# Mutations in a minibinder against the CPZ-55 prophage protein

The target is the CPZ-55 prophage protein from Escherichia.

Target sequence: MLALRVVFGIARTVAERVSDLKHSPLSEQPLKRQMLRLWAEYSLGTINRLIAGKLKDGSSLHECSPDEKEFVKRLKLIRADIHSQLASVGCDLED

Starting binder sequence: MFEAAMKFIDEAMERAEKIKKENPSDAVDAILTALDVGKPLIEKIEELKKESESEKDKKIKDDYPEIGIEQLKEAADEFFDDVDN

A model of the two together, with the target as the first chain:
Amino acid sequence: MLALRVVFGIARTVAERVSDLKHSPLSEQPLKRQMLRLWAEYSLGTINRLIAGKLKDGSSLHECSPDEKEFVKRLKLIRADIHSQLASVGCDLED
Amino acid sequence: MFEAAMKFIDEAMERAEKIKKENPSDAVDAILTALDVGKPLIEKIEELKKESESEKDKKIKDDYPEIGIEQLKEAADEFFDDVDN
Repeated sequence: MLALRVVFGIARTVAERVSDLKHSPLSEQPLKRQMLRLWAEYSLGTINRLIAGKLKDGSSLHECSPDEKEFVKRLKLIRADIHSQLASVGCDLED
Repeated sequence: MFEAAMKFIDEAMERAEKIKKENPSDAVDAILTALDVGKPLIEKIEELKKESESEKDKKIKDDYPEIGIEQLKEAADEFFDDVDN
């Protein structure tokens, strides 16, 4: 519960920066896109590390408790939303 | 902004580590992870700001991370408040 509030706040920041980028003058958009990419790396990095911590070095979810499985599932949903927001402004992360 | 953000991160990590020793939780892990990832990001942004020659670019680089840092502070403060209840 409380851990998801932390991740939710991070995702809200991404959504706010995407909205700001869409309403920015075209001359500012390239730099704002660069800054958004950096912030997205922070957001996704945090989420991916939390998921990895629950999966015990690449173990499948079957070793996780029901509560841990739900936490990972919700993290993956937030991650997908972040990717969707970034795609809406052409700010895909490189592999 | 750089010195204040770094001081906040260091102090919040220290406080959260103490809480983790007494009451391990997913919430404290989330706070520590966010702080640990955020520190190099702030360092990178400050480095980029030093490379800027335009006042317009410097302002964007100052303003853009400020909202994210505020959200991180809000999340940490909410966590610390719940612990203190």

Every structure and every change in binding described here comes from computation, not measurement.

## E78D

Following E78D, predicted binding is essentially unaltered. Glu78, in the binder's third helix, forms a salt bridge with the target's Arg5. Aspartate is one methylene shorter but keeps the bridge and also lies against the arginine, so either length appears to serve. The starting design remains the parent sequence.

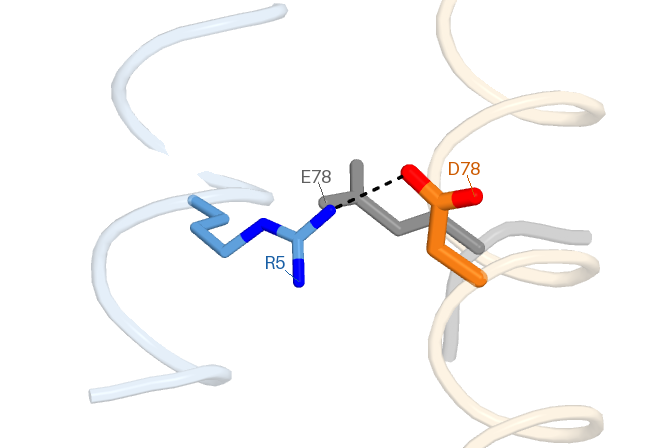
E78D beside the target's Arg5, with the old side chain in gray, the new one in orange and target residues in blue. Dashes in these pictures mark polar contacts in a single prediction; the text counts only contacts that most of the models share.

## D26N/A30K/K56L/Y64P

If D26N/A30K/K56L/Y64P is tested, it should come out far behind the parent sequence. The candidate has no reliably modelled complex, so only the old contacts offer clues. The binder's Ala30 fits against the target's Ala3, Val6 and Leu50, an awkward setting for a long, charged lysine. Proline at 64 may break the third helix, and it removes a ring that lies against the target's Arg17, Lys32, Met35 and Leu36. Neither suspect is isolated, and the mutations are dropped.

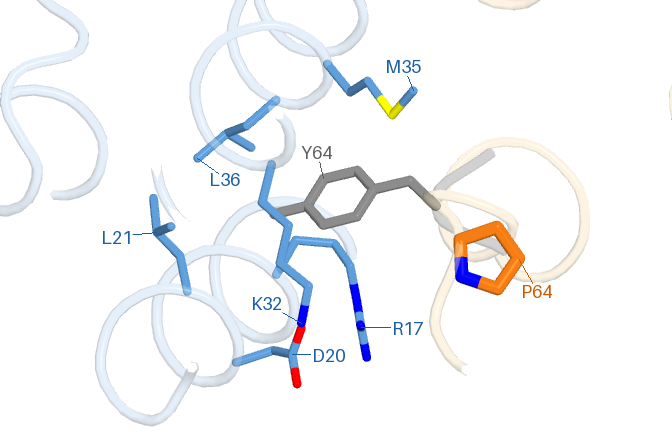
Y64P with the target's Arg17, Lys32, Met35 and Leu36.

## V37N

V37N on the binder moves predicted binding up relative to the parent sequence. Val37, in the second helix, offers only a nonpolar surface to the target's Tyr42 and Arg49. Asparagine still touches Tyr42 and hydrogen-bonds to the target's Thr46 and Arg49, which suggests that this site rewards a small polar group. Nearby, the backbone of the binder's Ala34 gains a hydrogen bond to Tyr42. The mutation is carried forward.

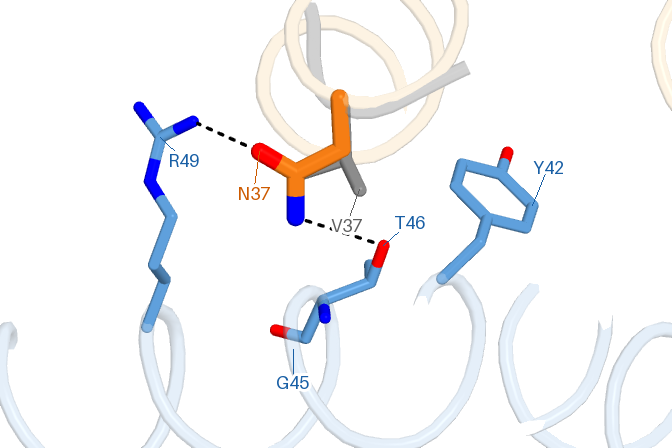
V37N with the target's Tyr42, Gly45, Thr46 and Arg49.

## D57M

Against the target, the D57M form is predicted to perform on a par with the parent sequence. Aspartate and methionine at this third-helix position both rest against the target's Leu31. The more hydrophobic side chain finds no further partner, and it is not retained.

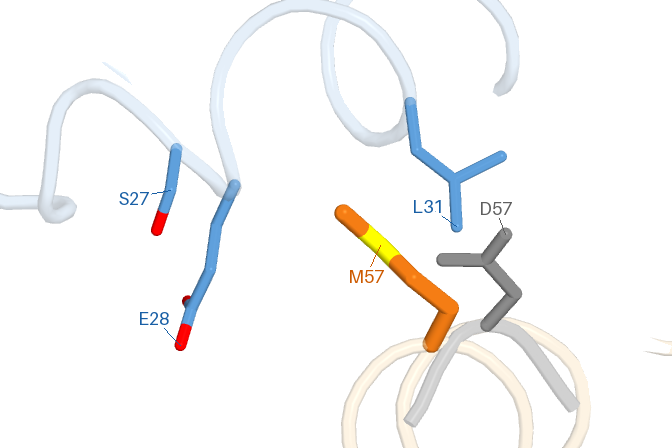
D57M with the target's Ser27, Glu28 and Leu31.

## D26E/I31R/L48F

Following D26E/I31R/L48F, predicted binding is greatly reduced, and no dependable binding arrangement emerges. In the parent sequence, the binder's Asp26 pairs with the target's Lys54, Ile31 touches the target's Val6, and Leu48 meets the target's Gln34 and Leu38. Arginine beside a nonpolar valine is a plausible liability, although the longer acid or bulkier ring could also interfere. All are discarded.

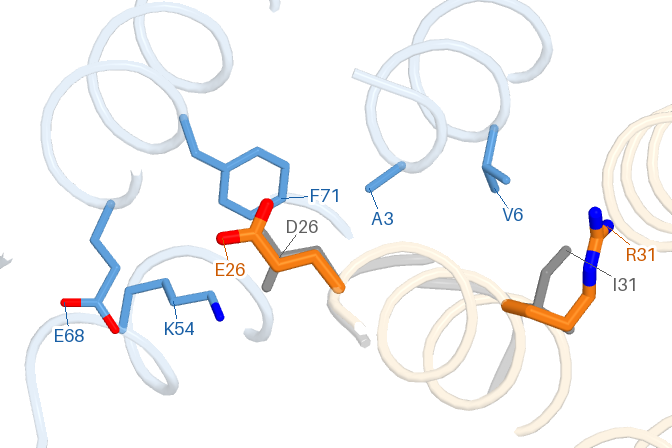
D26E and I31R with the target's Ala3, Val6, Lys54 and Phe71.

## I67Q/I69T/E78P

If I67Q/I69T/E78P is tested, it should fall far behind the parent sequence. Again the modelled complex is too uncertain to interpret. The binder's Ile67 and Ile69 only graze the target's Arg17 and Trp39, respectively, but polar replacements might unsettle the third helix. Proline at 78 cannot pair with the target's Arg5 and lacks the backbone NH that a helix uses. The parent sequence stays.

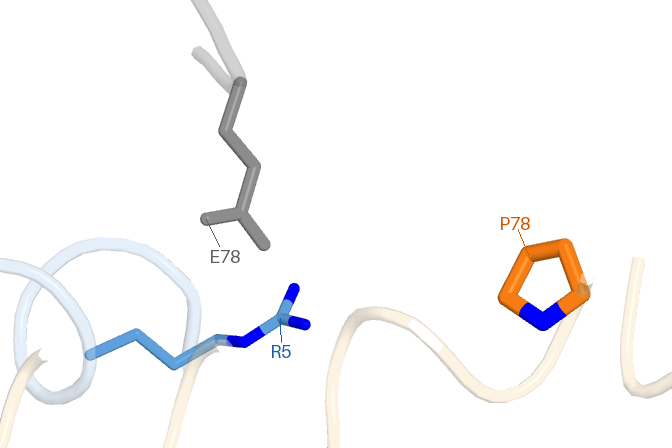
E78P near the target's Arg5, with the variant laid onto the earlier design's pose.

## D26N/K61I/Q71F

D26N/K61I/Q71F on the binder sends predicted binding up from the parent sequence. Phenylalanine at 71 gives up glutamine's hydrogen bond to the target's Thr13 but covers the target's Gly9 and Ile10; glycine, lacking a side chain, can leave room for a ring. Isoleucine at 61 extends the contact with the target's Leu31 to Met35. In the binder's loop, Asn26 hydrogen-bonds to the target's Lys54, while the binder's Asp29 takes over the salt bridge. Added nonpolar contact may explain the gain, though no mutation is isolated. All three are carried forward.

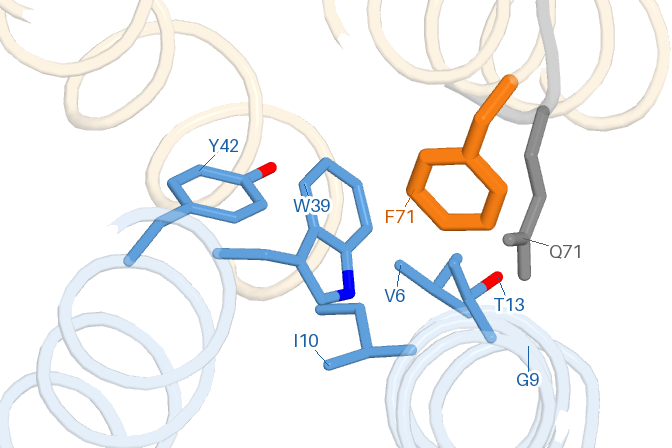
Q71F with the target's Val6, Gly9, Ile10 and Thr13.

## N26R/D57H/Y64R

Against the target, the N26R/D57H/Y64R form is expected to perform worse than the parent sequence. Arginine at 64 finds a salt bridge with the target's Asp20 but brings positive charge close to the target's Arg17 and Lys32. Arginine at 26 loses the hydrogen bond to the target's Lys54, and the bridge from the binder's Asp29 disappears too. Histidine at 57 simply keeps contact with the target's Leu31. Placing arginines beside basic residues is the likely cost, and the candidate is set aside.

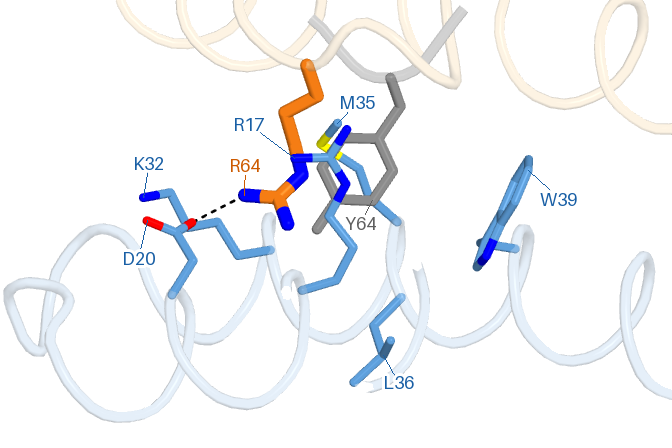
Y64R with the target's Arg17, Asp20, Lys32 and Met35.

## A34R/D36Q/L72A/F79H

Following A34R/D36Q/L72A/F79H, predicted binding is reduced. Arginine at 34 reaches the target's Val6, Ile10, Ser43 and Thr46, but puts a charge in partly nonpolar surroundings, and the backbone hydrogen bond to the target's Tyr42 is lost. Glutamine at 36 turns a salt bridge with the target's Arg49 into a hydrogen bond. Ala72 loses a faint contact with Tyr42, while His79 settles against the target's Leu2. The new contacts apparently do not repay the losses, and nothing is retained.

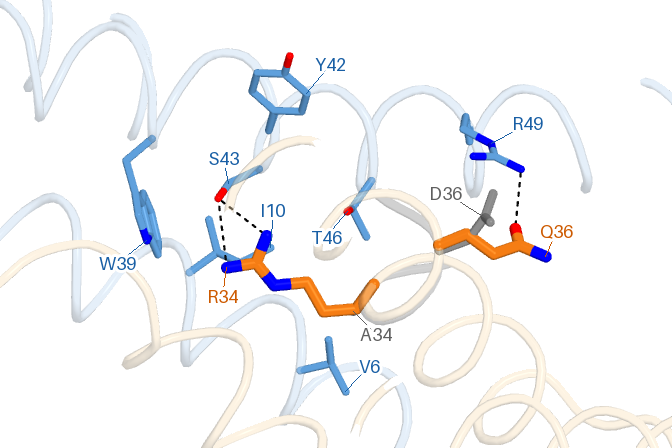
A34R and D36Q with the target's Val6, Ile10, Tyr42, Ser43, Thr46 and Arg49.

## K56M/I60Q/E78L

If K56M/I60Q/E78L is tested, it should come out about level with the parent sequence. Methionine at 56 loses lysine's salt bridge with the target's Glu28. Glutamine at 60 keeps the target's Leu31 but lets go of Glu28 and Lys32, and leucine at 78 touches the target's Arg5 without a charge pair. These interactions may be dispensable, or offset by new contacts from the binder's Leu48 and Tyr64. The parent sequence is kept.

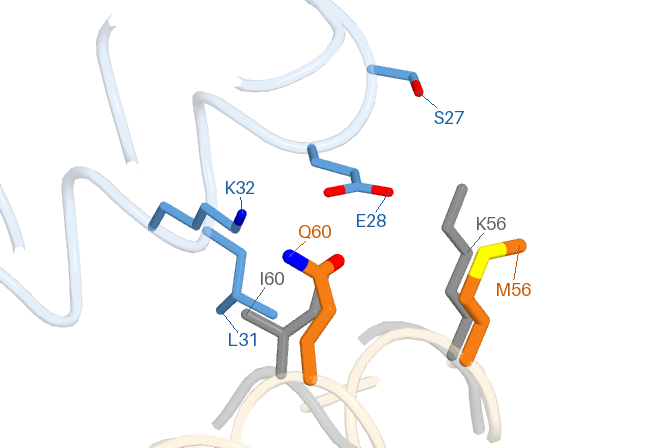
I60Q and K56M with the target's Ser27, Glu28, Leu31 and Lys32.

## K44H/D57N

K44H/D57N on the binder leaves predicted binding flat relative to the parent sequence. Histidine at 44, in the second helix, keeps lysine's contact with the target's Leu38 but loses its salt bridge with the target's Glu41, which seems to contribute little. Asparagine at 57 rests on the target's Leu31, as aspartate does. Neither is adopted.

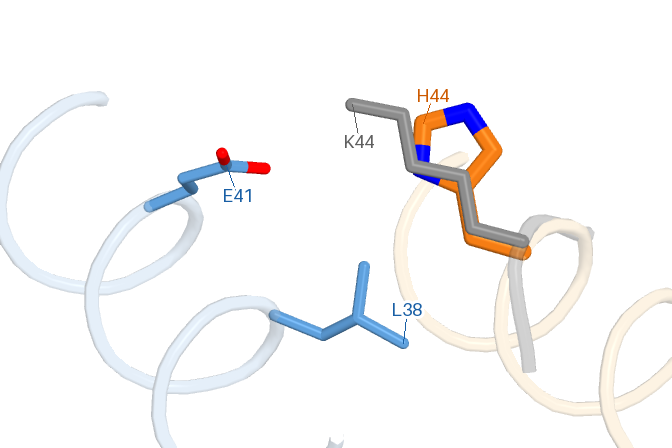
K44H with the target's Leu38 and Glu41.

## A27E/I67L

Against the target, the A27E/I67L form is predicted to perform better than the parent sequence. Glutamate at 27, early in the second helix, touches the target's Leu2 and Ala3 just as alanine does, and leucine at 67 keeps isoleucine's contact with the target's Arg17. The binder's Ala30 and Asp82 actually lose contacts, so the interface does not explain the gain. Both mutations are carried forward.

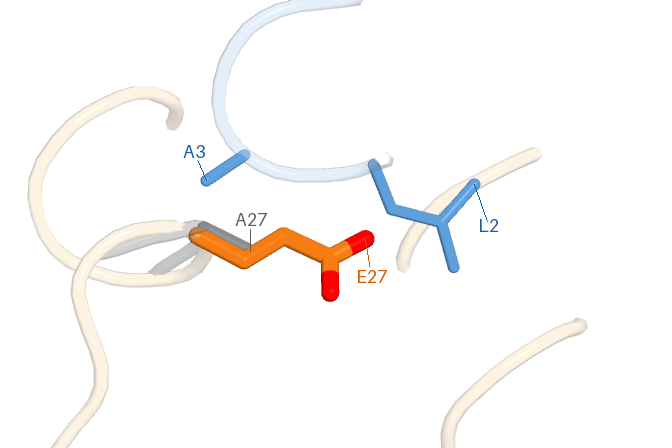
A27E with the target's Leu2 and Ala3.

## M1E/Y64W/E78D

Following M1E/Y64W/E78D, predicted binding is enhanced. In the parent sequence, the binder's Tyr64 lies against the target's Arg17 and Met35; tryptophan also reaches Lys32 and Leu36. Its broad, uncharged ring suits both nonpolar residues and the hydrocarbon stems of basic ones. Binder position 1 has no lasting target contact either way, and Asp78 now only brushes the target's Arg5. Tryptophan is thus the likeliest contributor, though it is not tested alone. This candidate becomes the parent sequence.

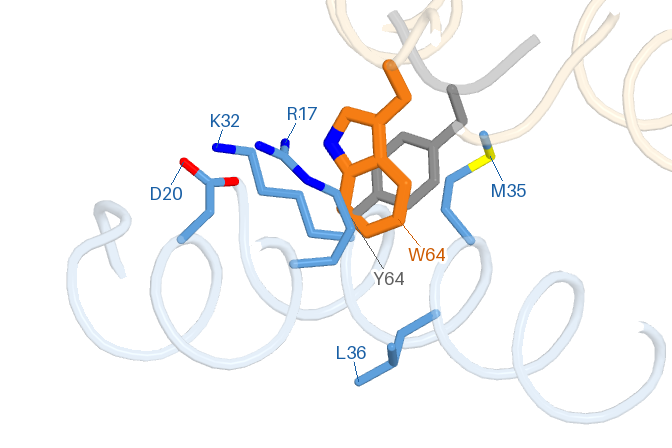
Y64W with the target's Arg17, Lys32, Met35 and Leu36.

## E27A/I61W/L67W/E70N

If E27A/I61W/L67W/E70N is tested, it should come out ahead of the parent sequence. The binder's Leu67, by now lying against the target's Met35 and Trp39, gives way to a tryptophan spanning the target's Thr13, Arg17 and Trp39. The binder's Trp64 also gains contact with Trp39, while Trp61 keeps isoleucine's partners, the target's Leu31 and Met35. Restoring Ala27 removes a salt bridge that the glutamate has formed with the target's Arg5, but the binder's Asp78 regains one. Position 70 stays clear of the target. Broader aromatic coverage plausibly drives the gain, and all four mutations are kept.

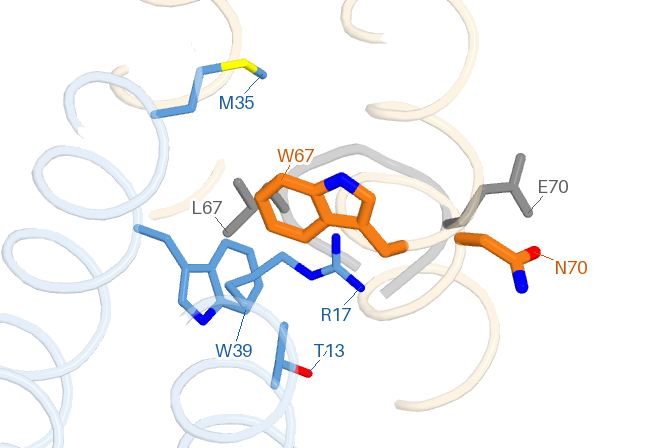
L67W and E70N with the target's Thr13, Arg17, Met35 and Trp39, the old binder laid onto the new pose.

## N37L/L72I/F79V/D82E

N37L/L72I/F79V/D82E on the binder takes predicted binding far below that of the parent sequence. Leucine at 37 touches the target's Tyr42, Gly45 and Thr46 but cannot make asparagine's hydrogen bonds to Thr46 and Arg49. Glutamate at 82 loses aspartate's salt bridge with the target's Arg5. Ile72 still only skims Tyr42, and Val79 meets the target's Leu2. The blame cannot be apportioned, but the loss agrees with the earlier preference for asparagine over valine at 37. The candidate is dropped.

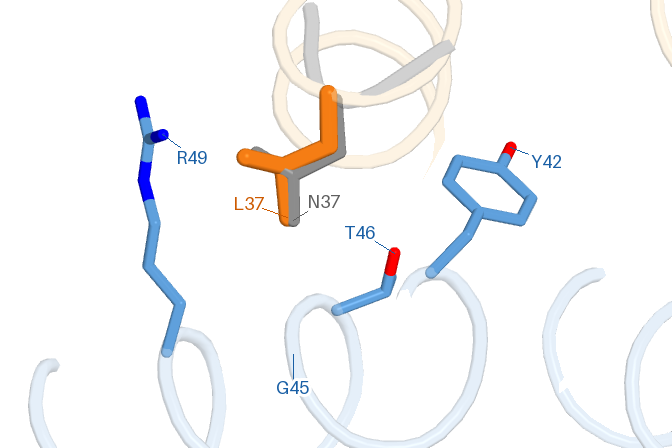
N37L with the target's Tyr42, Gly45, Thr46 and Arg49.

## W67D

Against the target, the W67D form is predicted to perform far worse than the parent sequence. Aspartate forms a salt bridge with the target's Arg17 but gives up the ring's coverage of the target's Thr13, Arg17 and Trp39. Because this mutation stands alone, the cost belongs to position 67, where a charge pair appears to be a poor substitute for a large nonpolar surface. Tryptophan stays.

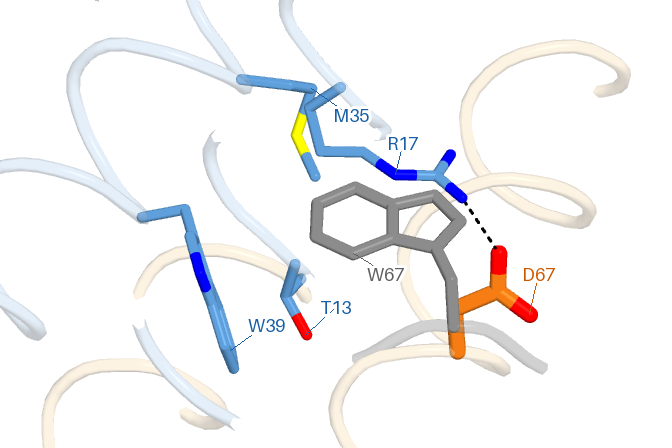
W67D with the target's Thr13, Arg17, Met35 and Trp39.

## N26S/I31L/L41F/I60Y

Following N26S/I31L/L41F/I60Y, predicted binding is sharply reduced. Serine at 26 preserves the hydrogen bond to the target's Lys54, although the binder's Asp29 loses its bridge, and Leu31 of the binder loses isoleucine's slight contact with the target's Val6. Phe41 and Tyr60 both extend to the target's Met35, and the tyrosine hydrogen-bonds to the backbone of the target's Leu31 while leaving Glu28. Crowding near the binder's Trp61 and Trp64 is conceivable, but the contacts do not account for so large a loss. None is kept.

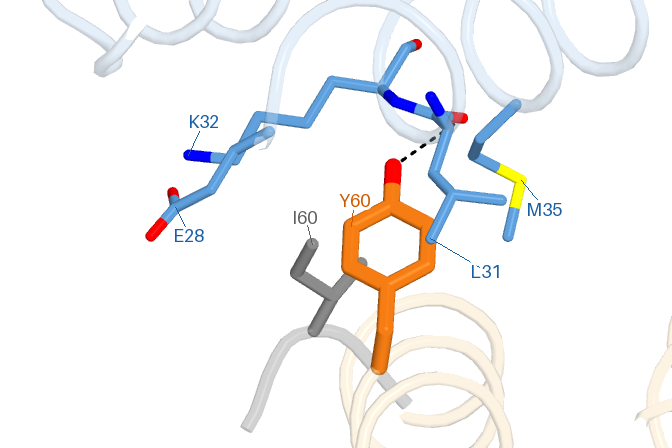
I60Y with the target's Glu28, Leu31, Lys32 and Met35.

## A34L/D36Q/K59Y/L72F

If A34L/D36Q/K59Y/L72F is tested, it should come out behind the parent sequence. Leucine at 34 adds contact with the target's Ile10, and phenylalanine at 72 lies against the target's Trp39 and Tyr42. However, Gln36 and Tyr59 give up salt bridges with the target's Arg49 and Glu28, respectively, and the binder's Phe71 loses touch with the target's Val6. Lost charge pairs or excess bulk could be responsible. The parent sequence stands.

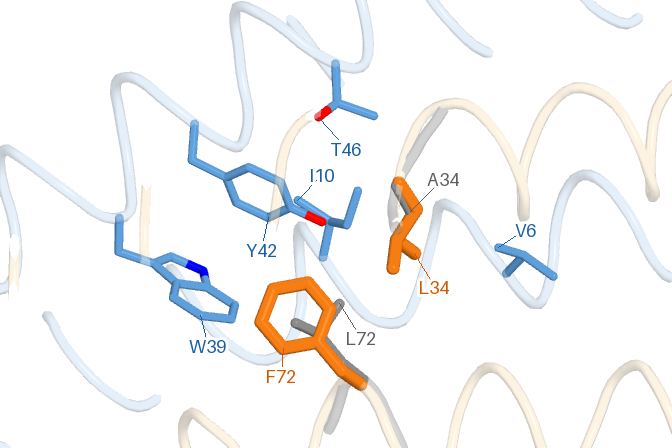
A34L and L72F with the target's Val6, Ile10, Trp39 and Tyr42.

## The final design

The best design overall is the E27A/I61W/L67W/E70N candidate, which has a confidently modelled interface and is predicted to bind far better than the start. Its accumulated differences from the starting sequence are M1E/D26N/V37N/K61W/Y64W/I67W/E70N/Q71F/E78D.

Final binder sequence: EFEAAMKFIDEAMERAEKIKKENPSNAVDAILTALDNGKPLIEKIEELKKESESEKDKKIWDDWPEWGINFLKEAADDFFDDVDN

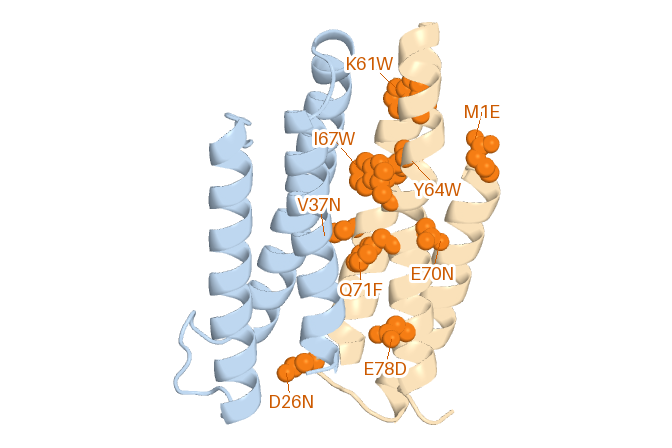
The whole final complex, with the target in pale blue, the binder in pale orange and side chains that differ from the start as orange spheres.

## What the target wants from a binder

The predictions favor large aromatic side chains along the binder's third helix: tryptophan at 61, 64 and 67 and phenylalanine at 71. Together they cover a surface that includes the target's Val6, Ile10, Thr13, Arg17, Leu31, Met35 and Trp39. The evidence is firmest at 67, since the others arrive in groups. Beside them, the predictions favor keeping the binder's aliphatic Leu41 and Ile60.

On the second helix, the clearest modelled preference is for asparagine at 37, hydrogen-bonded to the target's Thr46 and Arg49. More tentatively, the predictions favor small residues at binder positions 30 and 34, an acid at 36 facing Arg49, and Asn26 with Asp29 facing the target's Lys54. The binder's Asp78 and Asp82 pair with the target's Arg5, although the acid at 78 appears replaceable. Binder positions 44, 56 and 57 seem tolerant.

The predictions argue against proline within the third helix, positive charge at binder positions 26 and 64 or beside the target's Val6, and nonpolar residues at 37. They also argue against trading the ring at 67 for a salt bridge, or adding bulk merely because it touches more of the target.